Mutating a nanobody against a DUF2007 domain-containing protein

The target was a DUF2007 domain-containing protein from Alphaproteobacteria.

Target sequence: MIAIIKTNNPVTMSFARSVLQDSDIGFFMADVNASILEGSVGAILIRLMIIDEDEADARKALIAAGLEKELEPPSK

Starting nanobody, numbered sequentially along the chain: QVQLQESGGGLVQAGGSLRLSCAASGNTSSINIMGWYRQAPGKEREFVAGINRAGSYYADSVKGRFTISRDNAKNTVYLQMNSLKPEDTAVYYCAALDTSVNESYWGQGTQVTVSS

The two are predicted to dock like this:
């Protein structure tokens, strides 16, 4: 599992999810910050997670949908 | 810096149709993505449809019934809602995203009520 997008913007997240669904790419959403002690109260980033094997296809679909600047660096 | 104004909501019988409009004004030159969300009483806001240069995208619950379109000359997006069901009852919000700075803008919402 890798994080393809990490954002606190609900419009970005929901649009990205729709792109992946349209491309039949499975995804899971996870918090970036799980600990209150790290000062994350009220500023939660959400990770859009995919399996490693889907990274190339997911990046291609998300770039075509105009979300290139939102993508995490390639995992390689 | 971007203002969104929804219109076209109202009361309609199940099986009917409505067309929502969202006019964008202000500094709109960098708005790349526009879309529609809805929130029923006591529920969380959910994605309905979105549109960019590459195409349009829909939540599974509305595919085949709703169509999003965009008039770039008017900075306006539309949501054509057909075959409406009581579960489509919600406040519908327009949203816009400036992907260059990851900033989003929201309208005030328009009520859609579908009676059985």
């Amino acid at each position: 599992m890798i994080a393809i997008i990490k954002t606190n913007n609900p419009v970005t997240m929901s649009f990205a999810r729709s792109v992946l669904q349209d491309s039949d790419i499975g995804f899971f959403m996870a918090d970036v910050n799980a600990s209150i002690l790290e000062g994350s109260v009220g500023a939660i980033l959400i990770r859009l997670m995919i399996i490693d094997e889907d990274e190339a296809d997911a990046r291609k679909a998300l770039i075509a949908a105009g979300l290139e600047k939102e993508l995490e660096p390639p995992s390689k | 810096q971007v203002q969104l104004q929804e219109s076209g909501g109202g009361l309609v019988q199940a099986g009917g149709s409505l067309r929502l409009s969202c006019a964008a004004s202000g500094n709109t030159s960098s708005i790349n993505i526009m879309g529609w969300y809805r929130q029923a009483p006591g529920k969380e806001r959910e994605f309905v449809a979105g549109i960019n240069r590459a195409g349009s995208y829909y939540a599974d619950s509305v595919k085949g019934r709703f169509t999003i379109s965009r008039d770039n000359a008017k900075n306006t997006v539309y949501l054509q809602m057909n075959s409406l069901k009581p579960e489509d009852t919600a406040v519908y919000y327009c949203a816009a995203l400036d992907t260059s700075v990851n900033e989003s803008y929201w309208g005030q919402g328009t009520q859609v009520t579908v009676s059985s």

Nothing was measured in the laboratory; all structures and effects on binding were computed predictions.

1. Applied to the starting binder, N52S/N102D/S104A was predicted to be highly beneficial for binding. In CDR2, S52 kept the asparagine's hydrogen bond to the backbone of target A65. In CDR3, D102 kept the bonds to target N9 and T12 and added one to T7, despite lying near the target's like-charged E70, while A104 touched target V11 as the serine had. Binder Y37, Y57 and T99 also gained contacts. The richer network may explain the gain, though no mutation could be credited alone. This became the best design so far.

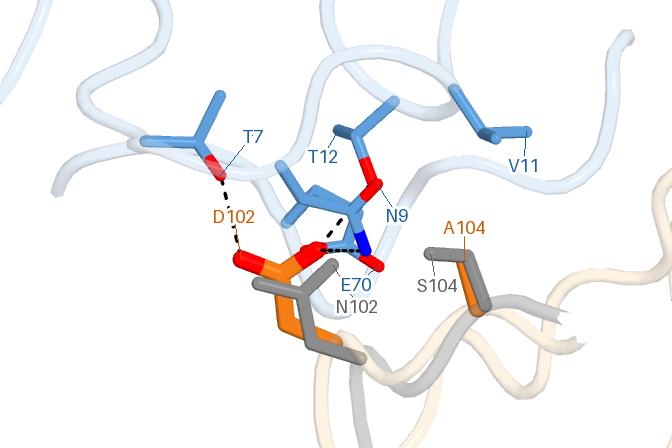
N102D and S104A near target T7, N9, V11, T12 and E70, with old side chains in gray, new ones in orange and target residues in blue. The close-ups each come from a single predicted structure, whose polar contacts are dashed; some don't hold up in repeat predictions, and the text doesn't count them.

2. The mutation modeled next was G50W, and it appeared to impair binding. The CDR2 glycine had only grazed target F15, whereas tryptophan lay against both V11 and F15. However, binder Y37 lost its hydrogen bond to the backbone of target V11, and binder F47 and Y57 lost contact with target S14 and A65, respectively. The large ring probably made its contacts at its neighbors' expense, and it was not kept.

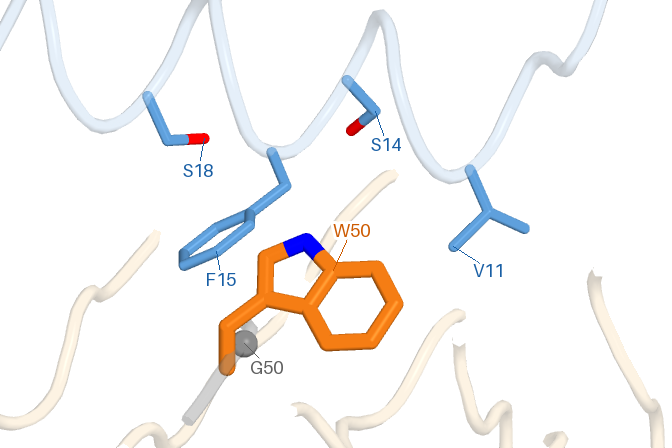
G50W beside target V11, S14, F15 and S18.

3. As for I33L, the variant was predicted to bind about as tightly as the best design so far. In CDR1, leucine covered target F15 and L67 as isoleucine had, and also reached G66, while binder Y37 lost its bond to the backbone of target V11. This hydrophobic patch seemed to accept either isomer. I33 stayed.

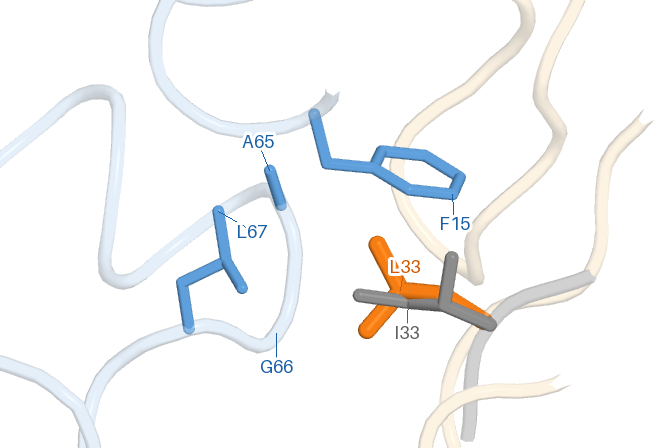
I33L with target F15, A65, G66 and L67.

4. Variant D102S, modeled against the target, showed essentially no change in affinity. Serine gave up the aspartate's side-chain hydrogen bonds to target T7, N9 and T12, kept the backbone bond to N9, and formed a bond to E70. Replacing an acid near target E70 with a hydrogen-bond donor may have offset the losses. D102 was retained.

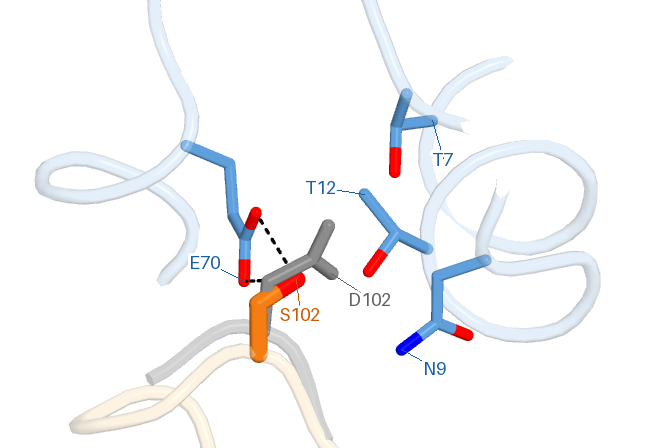
D102S among target T7, N9, T12 and E70.

5. With S52R/Y57K/E103Y, the binder's predicted hold on the target loosened greatly. Binder S52 had bonded to the backbone of target A65, and binder Y57 had spread across target F15, S18, V19, D22 and A65, whereas E103 in CDR3 had hardly reached target N9. The variant could not be placed reliably, so its contacts were unknown. Long, charged side chains in CDR2 plausibly suited that largely nonpolar surface poorly. All three mutations were dropped.

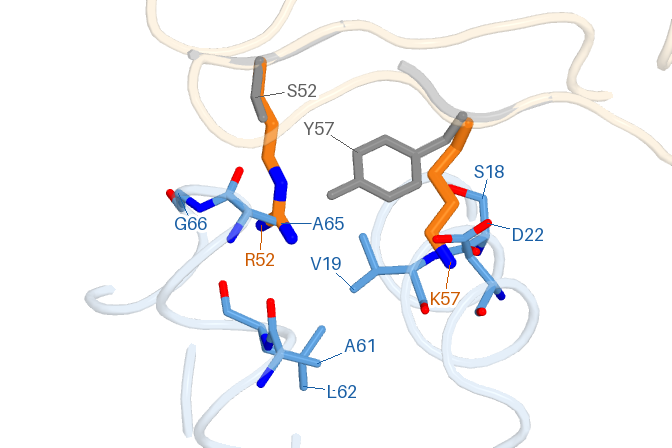
Y57K and S52R, laid onto the earlier design's pose, near target S18, V19, D22, A65 and G66.

6. Applied to the best design so far, Y57F/L97E/D102S was predicted to be detrimental to binding. Binder F57 preserved the tyrosine's contacts, but S102 only brushed target N8 and N9. In CDR3, L97 had rested on target V11 and T12; glutamate kept the V11 contact and bonded to T12, but brought a negative charge near target E70. Since D102S alone had been neutral, L97E was a reasonable but unproven suspect. The variant was set aside.

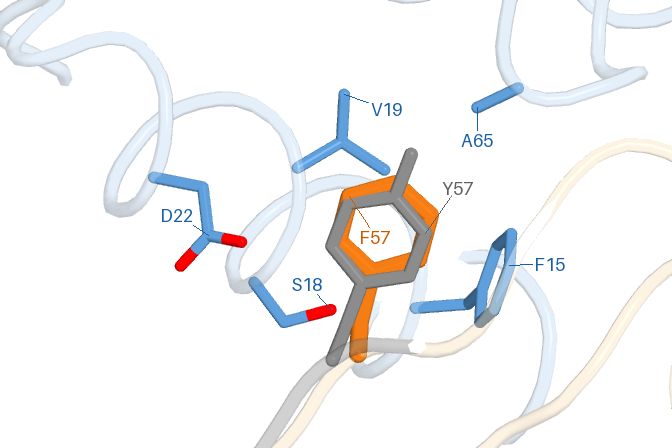
Y57F against target F15, S18, V19, D22 and A65.

7. This trial modeled A104S, and it appeared to enhance binding. Restoring the starting serine in CDR3 preserved the contact with target V11 and added a hydrogen bond to target N9, while binder D102 gave up its own side-chain bond to that residue. The hydroxyl may have been the better partner for the target's amide, which suggests that trial 1 gained in spite of S104A. The best design so far now carried only N52S/N102D.

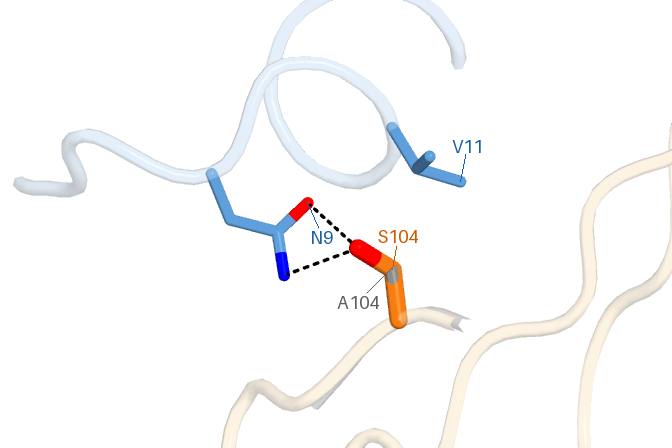
A104S next to target N9 and V11.

8. In the case of I33V/D98N/S100Y, the variant was predicted to bind far more loosely. Beforehand, binder I33 had rested on target F15 and L67, binder S100 had met target K69, and binder D98 had only skimmed target E70. No dependable model of the new complex emerged, so contacts could not show whether the shorter valine, the lost charge or the bulky tyrosine was responsible. None was carried forward.

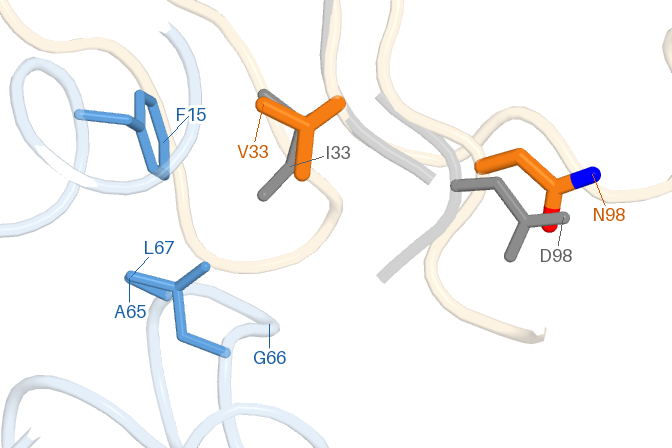
I33V and D98N with target F15, A65, G66 and L67.

9. Variant Y57I showed a loss in computed affinity. Isoleucine still met target F15, V19 and D22, but touched S18 in place of A65. Binder K63 gained a salt bridge to target D22, while binder F47 lost contact with target S14. A broad aromatic ring probably spanned this helical surface better than a short branched chain, so Y57 remained.

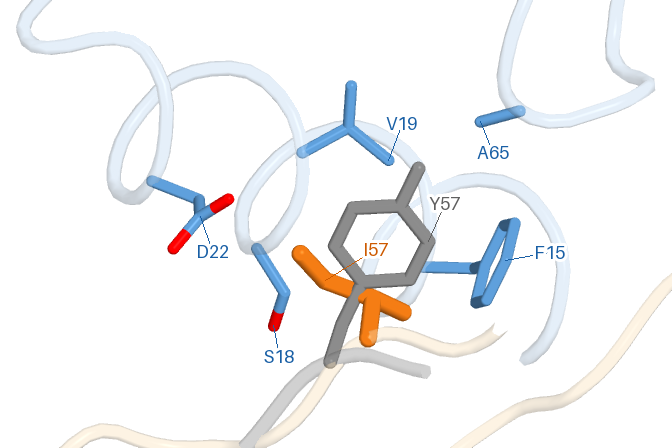
Y57I facing target F15, S18, V19, D22 and A65.

10. With D98S, the modeled grip on the target weakened sharply. The CDR3 aspartate had made only glancing contact with target E70, and serine made no lasting contact, so direct interactions did not explain so large a loss. Binder D102, however, stopped packing against target N9 and E70. D98 may therefore have held the loop in shape, an example of how a residue can matter with little target contact. It was retained.

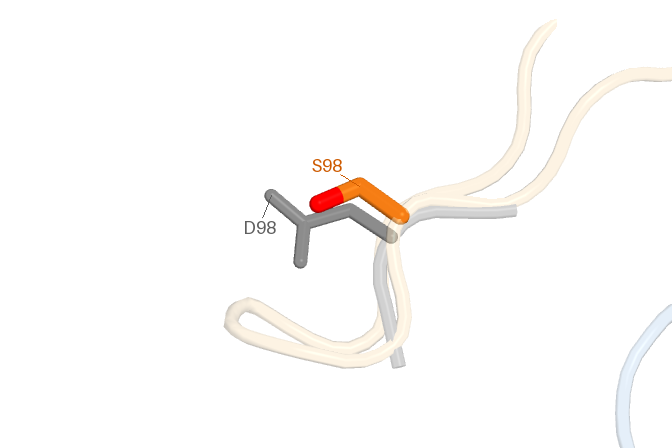
D98S in the binder, with no target residue near enough to be drawn.

11. Applied to the same binder, S100G was predicted to be roughly neutral for binding. Serine had leaned on target K69, which glycine scarcely reached, and no other contacts changed. This CDR3 contact apparently contributed little. The best design so far kept S100.

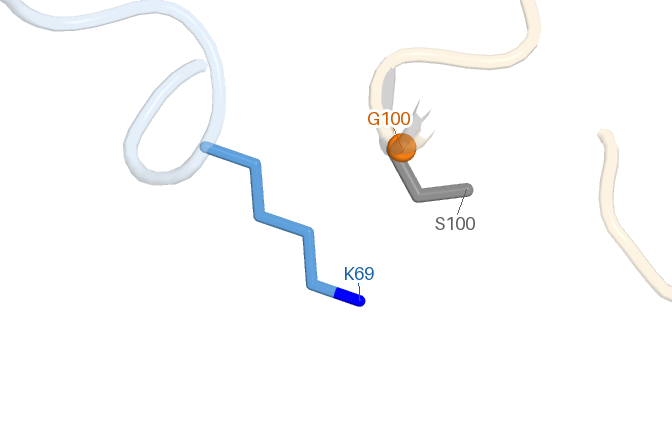
S100G alongside target K69.

12. The combination modeled here was I51V/Y57R/S104H, and it appeared to impair binding severely. Binder I51 had been marginal to the interface near target F15, but the other mutations removed the ring lying over target F15 and V19 and the hydroxyl bonded to target N9. Those losses were plausible causes, although the variant's position was too uncertain to reveal new contacts. It was discarded.

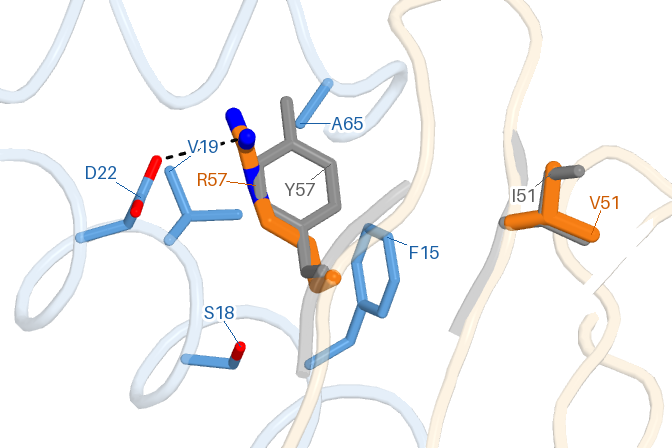
Y57R and I51V with target F15, S18, V19, D22 and A65.

13. As for I33M/Y57H/T99S, the variant was expected to bind more loosely. Binder H57 formed a hydrogen bond to target D22, binder S99 to the backbone of target G66, and binder D102 to target N9. Meanwhile, H57 lacked the tyrosine's contact with target A65, and M33 lacked the isoleucine's with target L67. The added polar bonds seemingly did not repay the lost nonpolar packing, and the mutations were not kept.

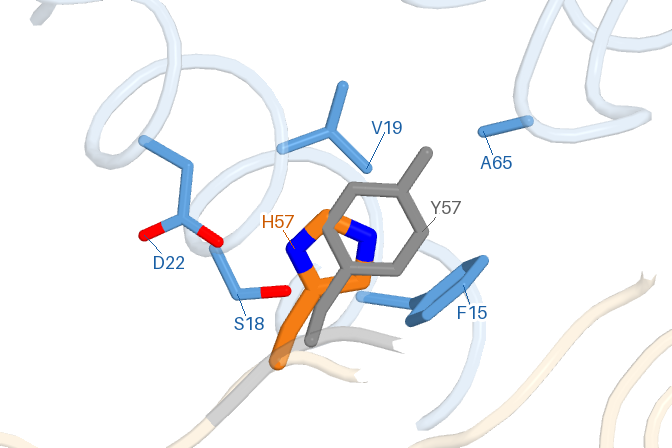
Y57H beside target F15, S18, V19, D22 and A65.

14. Variant T99P/D102L/S104T showed a large loss in predicted affinity. Binder T104 reproduced the serine's contacts, but L102 made none of the aspartate's hydrogen bonds to target T7, N9 and T12. P99 lost the threonine's contact with target E70, and binder L97 came away from target V11. Leucine may have been a poor match for this polar site, and proline may have reshaped CDR3. The best design so far was unchanged.

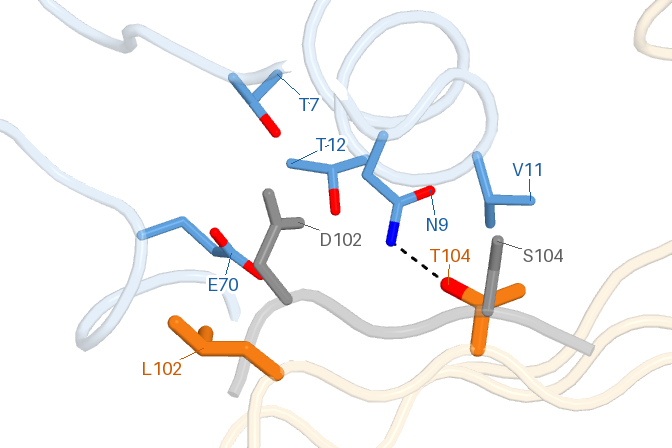
D102L and S104T near target T7, N9, V11, T12 and E70.

15. With I33Y/S52Y/D102S, the binder's computed hold became much looser. Binder Y52 lay against target F15, V19 and A65 but lacked the serine's bond to the A65 backbone, and binder Y33 kept target F15 while losing L67. The whole binder shifted, leaving S102 almost out of contact and parting binder L97 and T99 from target T12 and E70, respectively. The added rings probably crowded the space around target F15. The variant was dropped.

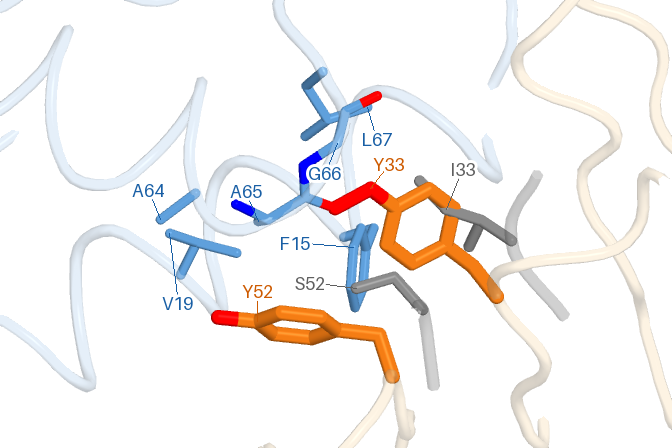
I33Y and S52Y around target F15, V19, A64, A65, G66 and L67.

16. Applied together, S100W/D102N/E103N was predicted to be strongly detrimental to binding. Binder W100 still met target K69, and N103 remained at the fringe near target N9. Binder N102 bonded to target N9 and T12 but, unlike aspartate, not to T7, and binder T99 lost contact with target E70. These modest changes did not fully explain the size of the loss. None of the mutations was kept.

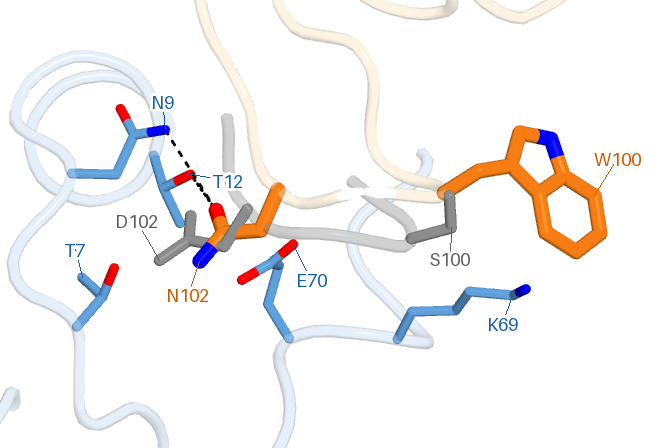
D102N and S100W with target T7, N9, T12, K69 and E70.

The best design overall came from trial 7 and differed from the start by N52S/N102D. It was predicted to bind far better than the starting nanobody, with moderate confidence in the modeled interface.

Final sequence: QVQLQESGGGLVQAGGSLRLSCAASGNTSSINIMGWYRQAPGKEREFVAGISRAGSYYADSVKGRFTISRDNAKNTVYLQMNSLKPEDTAVYYCAALDTSVDESYWGQGTQVTVSS

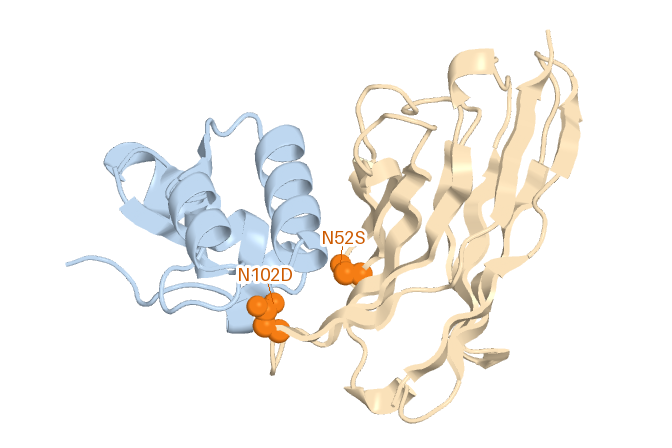
The whole final complex, with the target in pale blue, the binder in pale orange and the side chains of N52S/N102D as orange spheres.

The predictions favored a binder that covered the target's nonpolar helical surface without crowding it. Binder Y57 spanned target F15, V19, D22 and A65, and every variant replacing it fared worse, although only isoleucine was tested alone. Binder position 33 suited isoleucine or leucine against target F15 and L67. Binder L97 and the unmutated framework residues Y37, F47 and W106 covered target V11, T12, S14 and S18.

Around this patch, the predictions favored small polar side chains: binder S52 bonding to the backbone of target A65, binder S104 to target N9, and binder D102 to target T7 and T12. Serine was also tolerated at 102 when tested alone, and the separate benefits of N52S and N102D were never established. Binder D98 was worth keeping, probably as a support for CDR3, while position 100 could do without its side chain.

The models disfavored tryptophan at binder position 50. With less certainty, because the mutations came in groups, they also argued against large rings at 33, 52 and 100, long positive side chains at 52 and 57, glutamate at 97, proline at 99 and leucine at 102.